Engineer: The target is a GPW/gp25 family protein from Escherichia coli, and the site is a helical stretch with a neighbouring strand. The binder is an 88-residue minibinder.

Target: MTQQYSGFNAATGNWLTDLAHLRQSVADILTTPVGTRLMRRDYGSEIPELLDAPMSPVILRLKIISAACQALAQWEPRLTLKGIDVTMQAGRAALTISGYTRGHQTTTFTIIINPRGTA

Starting binder: SSPKLIKFFEFKDEDGNTNYFFMYEDSDGNKYSFYVTPSGTVYALKNGEPVSFSREEVIKVLEELIKHASPEDAKKLKKIIKYLKANQ

Backbone model:
């Protein structure tokens, strides 16, 4: 068999902890605008697009929290989400995410999400 | 089917005041999200779009959710009801 298995060297790349992989997955989901993945066009979140649109701060916060809950429920089932705090920083959203893993490890971390239309 | 609580968060804003967020799905599959401010003002989404709910309507939603909720979730939802009634 000359085929290369996608996970063959995963053990050497597993220097990242399970929490580090989880945080990276959450960041990727929340920062990826929906519709940008070729094979998974529903993958990601609406948050980058929400940040690009004018709306009241309270409605924006509500939409961000709702979008994050839905995206993580769909794409990162390993996290049991316990809370999301949203702070706006110069047009960016800082989401502080708290929850626990299937192994009952608690985690809290912050993701910075930029508007879709900015460089 | 009965309405189902999806998520509930209690969190503090930058001024240290408590805010509430909850989300439920009704029997038709519509998803509602609610944000309750420290002053008791309610903001709501239906399927991602703003809709108006009175405090009385939100209290009725919470009371219905409590009927089907675990004791832990019911306690959380009752906090919001108390908050809304105190700020009428």
């Amino acid at each position: 068999m000359t085929q290369q298995y996608s996970g063959f060297n995963a053990a050497t790349g597993n220097w990242l902890t399970d929490l580090a992989h989880l945080r990276q997955s959450v960041a990727d989901i929340l920062t990826t605008p929906v519709g940008t993945r070729l094979m998974r066009r529903d993958y990601g979140s609406e948050i980058p697009e929400l940040l690009d649109a004018p709306m009241s701060p309270v409605i924006l916060r509500l939409k961000i929290i709702s979008a994050a809950c839905q995206a993580l429920a769909q794409w990162e089932p390993r996290l049991t989400l316990k809370g999301i705090d949203v702070t706006m920083q110069a047009g960016r959203a800082a989401l502080t995410i708290s929850g626990y893993t299937r192994g009952h490890q608690t985690t809290t971390f912050t993701i910075i999400i930029n508007p879709r239309g900015t460089a | 089917s009965s309405p189902k609580l999806i998520k509930f968060f209690e969190f503090k804003d930058e001024d240290g005041n408590t805010n509430y967020f909850f989300m439920y799905e009704d029997s038709d599959g519509n998803k509602y999200s609610f944000y309750v401010t420290p002053s008791g003002t309610v903001y709501a989404l239906k399927n991602g779009e703003p809709v108006s709910f009175s405090r009385e309507e939100v209290i009725k939603v919470l009371e219905e959710l409590i009927k089907h909720a675990s004791p832990e979730d019911a306690k959380k939802l009752k906090k919001i009801i108390k908050y809304l009634k105190a700020n009428q």

Analyst: The site spans target helix residues V58 to Q70 and strand residues L81 to I84. All structures and binding outcomes here are computed, not measured. Each trial is compared with the template, the best design so far.

Engineer: Does F21Q/A44L give the target a stronger partner than the starting template?

Analyst: No, a far weaker one is predicted. Binder F21, on strand 2, rests against target L62, I65 and S66, while A44, on strand 4, only grazes target L62. The variant cannot be placed reliably. Losing the hydrophobic ring is a plausible cause, but the swaps aren't separated.

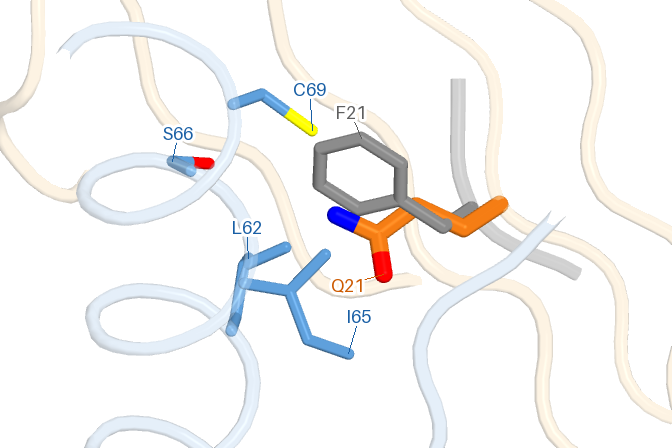
F21Q beside target L62, I65, S66 and C69, with the old side chain gray, the new one orange and target residues blue. Throughout, dashed lines are the polar contacts of just the one model drawn; only those that persist from model to model count as bonds in the text.

Engineer: Which better describes F21A/E49Q, a stronger binder or a weaker one?

Analyst: A much weaker one in the prediction, again without a dependable pose. Binder loop residue E49 only brushes target K63, so suspicion falls on F21A, whose methyl group could hardly fill the ring's space.

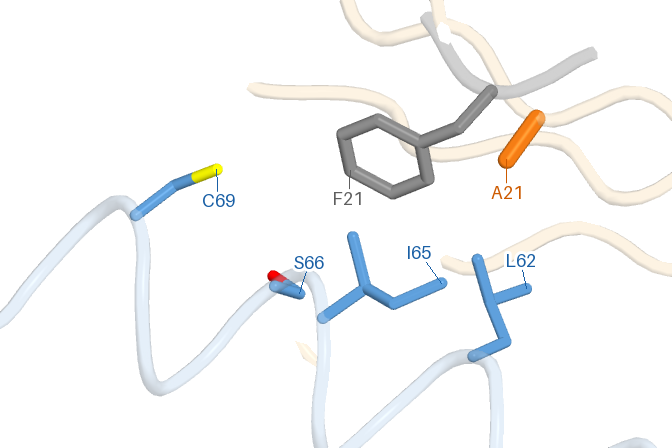
F21A beside target L62, I65, S66 and C69.

Engineer: Does K75E compromise binding?

Analyst: No, it is predicted to roughly match the template, which stays. On binder helix 2, neither side chain keeps in touch with the target, which probably explains why reversing the charge matters little.

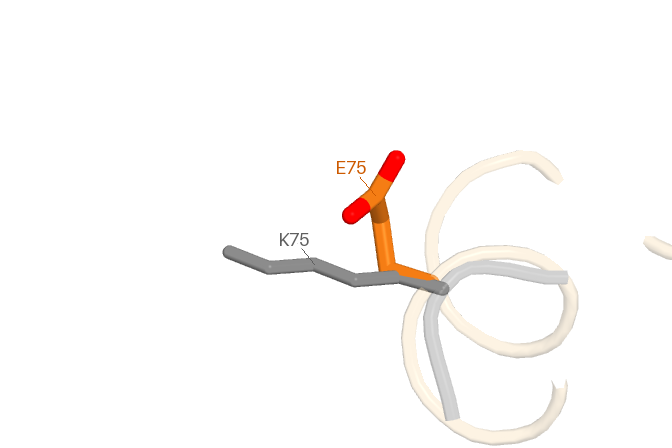
K75E, with no target residue near enough to draw.

Engineer: Would F9Y make binding worse or better?

Analyst: Worse, as modelled. Binder F9, on strand 1, bridges the target's helix at I65 and C69 and its strand from L81 to I84. Tyrosine loses target I65 and I84, suggesting that its hydroxyl fits poorly between these nonpolar side chains.

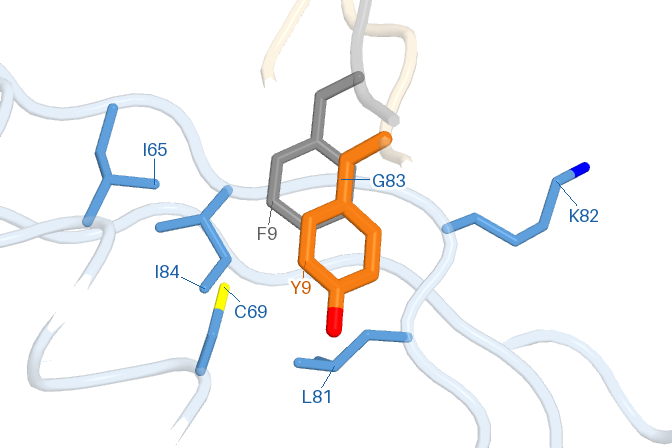
F9Y beside target I65, C69 and L81 to I84.

Engineer: Would M23N/Y43I be a stronger or a weaker candidate?

Analyst: Far weaker, the prediction suggests. Binder M23, on strand 2, lies against target S66, and Y43, on strand 4, covers target V58 and I59. Both replacements are smaller and may bury less surface, but there is no trustworthy pose to show which matters.

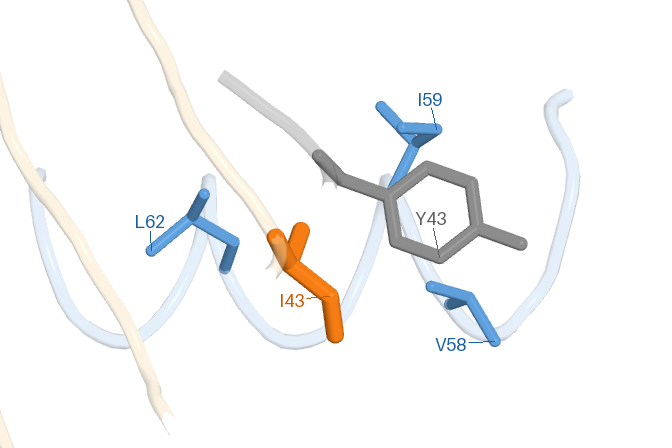
Y43I beside target V58, I59 and L62.

Engineer: Does F34M/Y43L give the target a stronger partner?

Analyst: No, a weaker one is expected. On binder strand 3, F34M gives up a faint contact with target L62. Binder L43 keeps target V58 but misses I59, and binder Y35 loses target V58. Leucine may cover this end of the helix less well than a ring, though F34M could contribute.

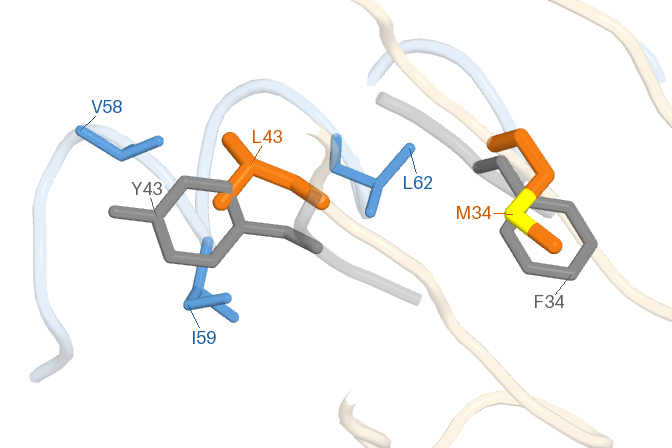
Y43L and F34M beside target V58, I59 and L62.

Engineer: Is F9N/F21V better described as a stronger binder or a weaker one?

Analyst: A far weaker predicted binder, with no reliable placement. Both rings that meet target I65 are gone, and a small amide and a short branched chain probably cannot replace their hydrophobic surface.

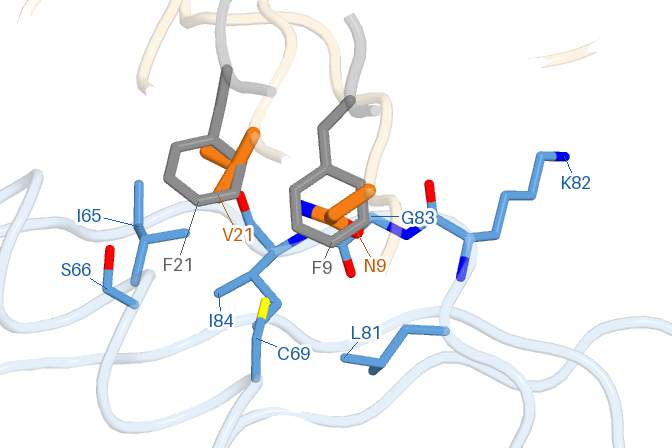
F9N and F21V beside target I65, S66, C69 and L81 to I84.

Engineer: Does K7R/Y43R compromise binding?

Analyst: Yes, predicted binding falls. On binder strand 1, K7R trades a hydrogen bond to the backbone of target L81 for packing against target C69. Binder R43 still reaches target V58 and I59. A charge may suit that greasy patch poorly, but the contacts don't settle the cause.

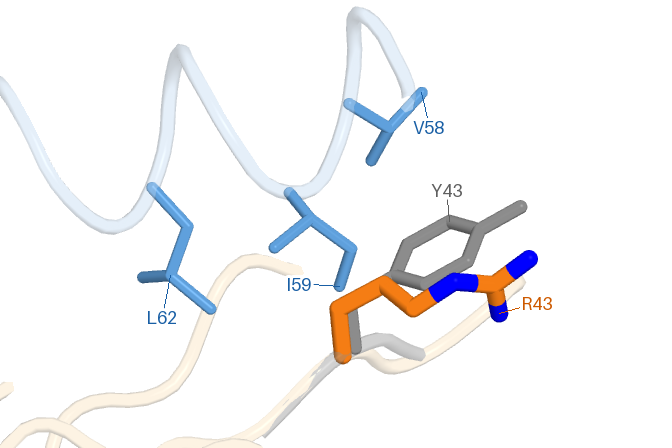
Y43R beside target V58, I59 and L62.

Engineer: Hypothetically, would S33I make binding worse or better?

Analyst: Worse, by prediction. Binder S33, on strand 3, hydrogen-bonds to target S66. Isoleucine presses against target L62 and S66 but cannot make that bond. Binder Y35 and P50 also lose their packing with target R61 and K63, respectively, so the bulk may disturb the fit.

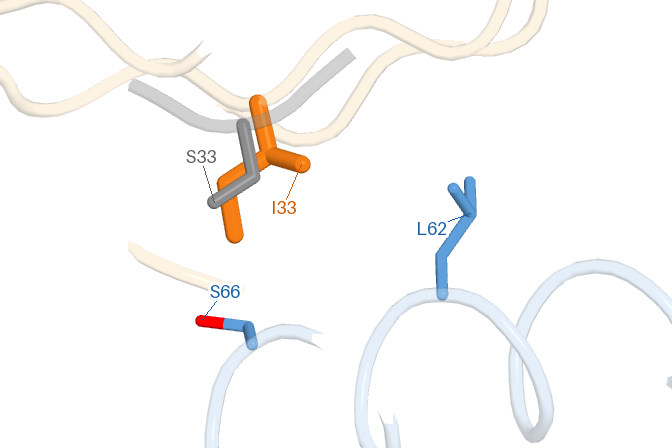
S33I beside target L62 and S66.

Engineer: Would K7Q be a stronger or a weaker candidate?

Analyst: Stronger, the prediction suggests, and it becomes the template. Glutamine lies against target C69 instead of bonding to the target L81 backbone, and binder Y35 loses its hydrogen bond to target R61. Those losses don't explain a gain. Perhaps a neutral side chain is easier to bury here than lysine.

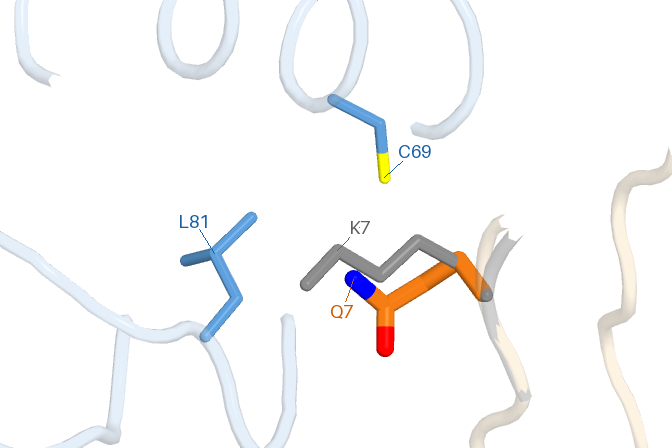
K7Q beside target C69 and L81.

Engineer: With Q7 in place, does S33I give the target a stronger partner?

Analyst: No, a far weaker one is computed. Packing against target L62 and S66 again replaces the hydrogen bond. Binder M23 gains target C69, but binder F21 and Y35 lose target S66 and R61, respectively. Both backgrounds point to a preference for the small hydroxyl.

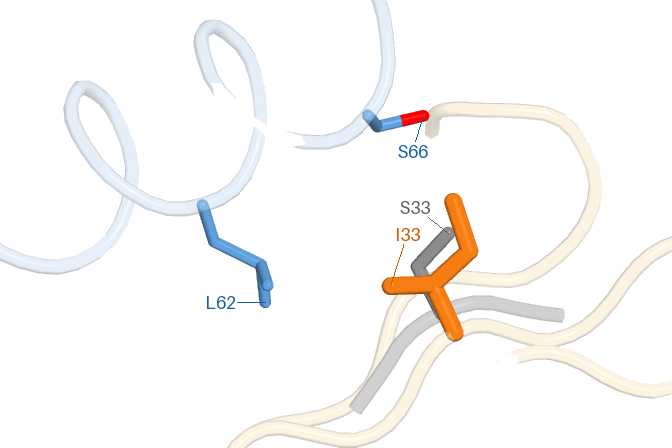
S33I beside target L62 and S66.

Engineer: Which describes K31I/S52T, a stronger binder or a weaker one?

Analyst: A stronger one as modelled, so both swaps join the template. Binder K31, on strand 3, leans on target Q70, which isoleucine only skims. Binder loop position 52 has no lasting contact either way. Binder M23 gains target C69 while F21 loses target S66. That shift toward nonpolar contact may help, but neither swap can be credited alone.

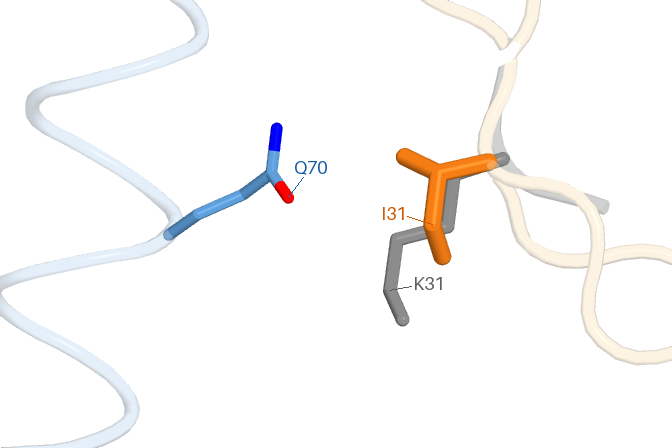
K31I beside target Q70.

Engineer: Does F21M/Y43V compromise binding?

Analyst: Yes, severely, in the prediction. Binder M21 keeps target L62 and I65 but exchanges C69 for S66. Binder V43 keeps target V58 but exchanges I59 for L62. Binder S33 also gains target L62, and P50 loses target K63. The replacements still touch the helix, but probably fit it less snugly than flat rings.

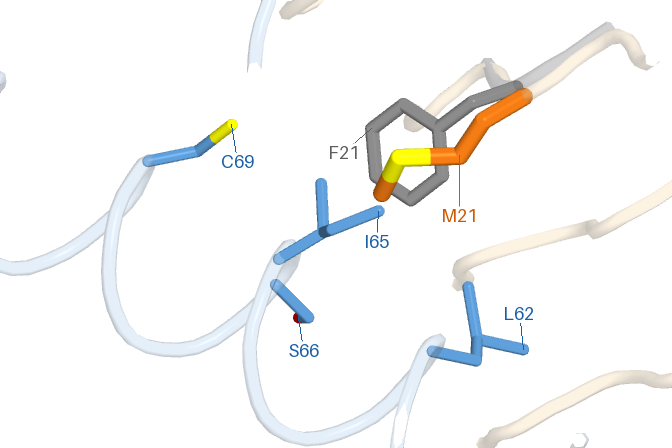
F21M beside target L62, I65, S66 and C69.

Engineer: Would E14K/Y35D make binding worse or better?

Analyst: Better, as computed, and both swaps carry forward. Binder loop position 14 makes no stable contact before or after. On strand 3, binder Y35 touches target V58, R61 and L62, whereas aspartate keeps only L62. Its negative charge might complement target R61, but no salt bridge appears, so the contacts leave the gain unexplained.

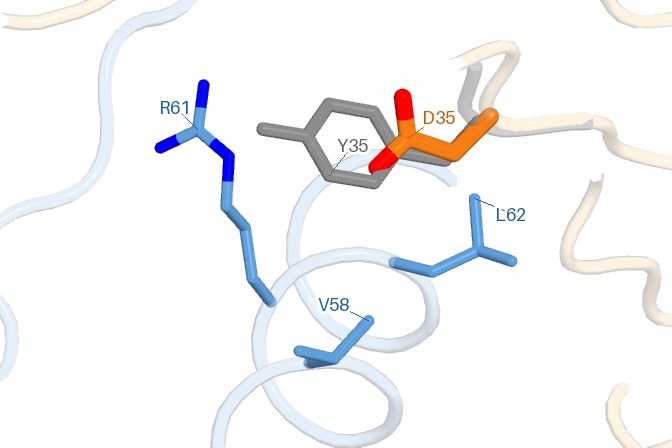
Y35D beside target V58, R61 and L62.

Engineer: Would F21W be a stronger or a weaker candidate?

Analyst: Far weaker, according to the prediction. Binder F21 nestles against target L62, I65 and C69, while tryptophan yields no credible pose. This swap isolates the position and suggests that being aromatic is not enough: the larger ring probably doesn't fit.

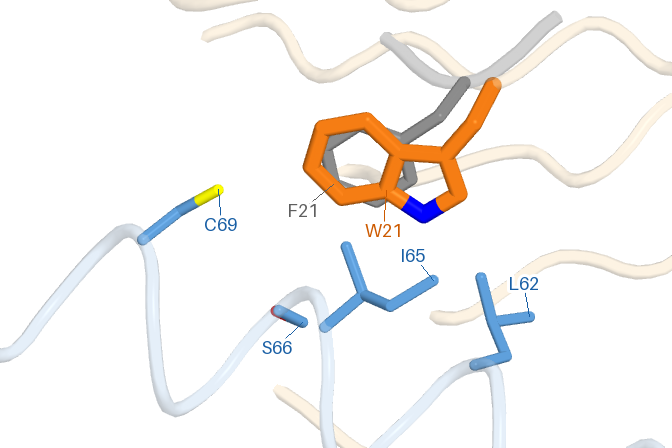
F21W beside target L62, I65, S66 and C69.

Engineer: Does T37E give the target a stronger partner?

Analyst: No, a roughly equivalent one is predicted, and the template stays. Binder T37, on strand 3, has no persistent contact, and glutamate merely grazes target V58, which offers no charge to pair with.

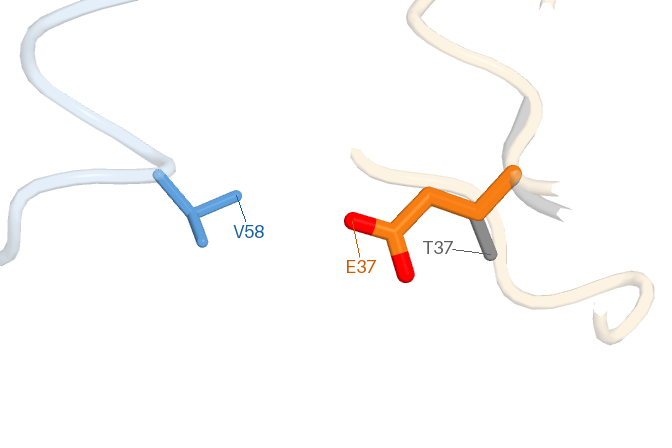
T37E beside target V58.

Engineer: Which design is best overall?

Analyst: The one carrying K7Q/E14K/K31I/Y35D/S52T. It is predicted to bind far better than the start, with a confidently modelled interface.

Final binder: SSPKLIQFFEFKDKDGNTNYFFMYEDSDGNIYSFDVTPSGTVYALKNGEPVTFSREEVIKVLEELIKHASPEDAKKLKKIIKYLKANQ

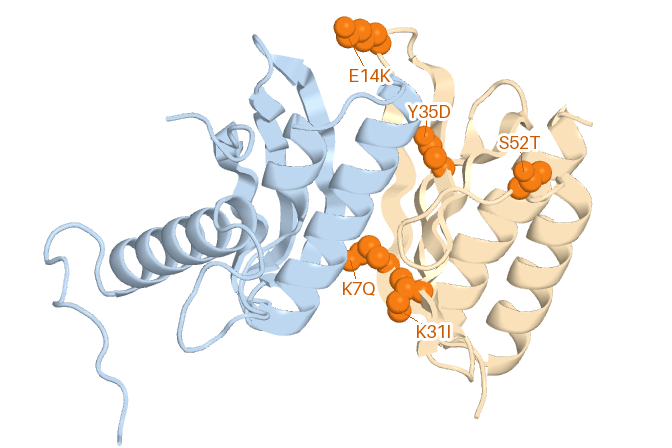
The final complex, with the target pale blue, the binder pale orange and side chains that differ from the start as orange spheres.

Engineer: What does this target want from a binder?

Analyst: The predictions favor phenylalanine at binder position 9, spanning the target's helix and strand, and at 21, against target L62, I65 and C69. They also favor binder Y43 over target V58 and the small S33 bonded to target S66. Around these, binder F11 meets target R61, M23 meets target C69 and Q70, and L45 meets target L62 and K63. Target K63 also takes a hydrogen bond from the binder's G48 backbone and a salt bridge from its E49.

On the binder, neutral glutamine is favored over lysine at 7, while I31 and D35 are supported only alongside their companion swaps. The predictions argue against tyrosine at 9, tryptophan at 21 and isoleucine at 33 and, from paired swaps only, against giving up the rings at 9, 21 and 43.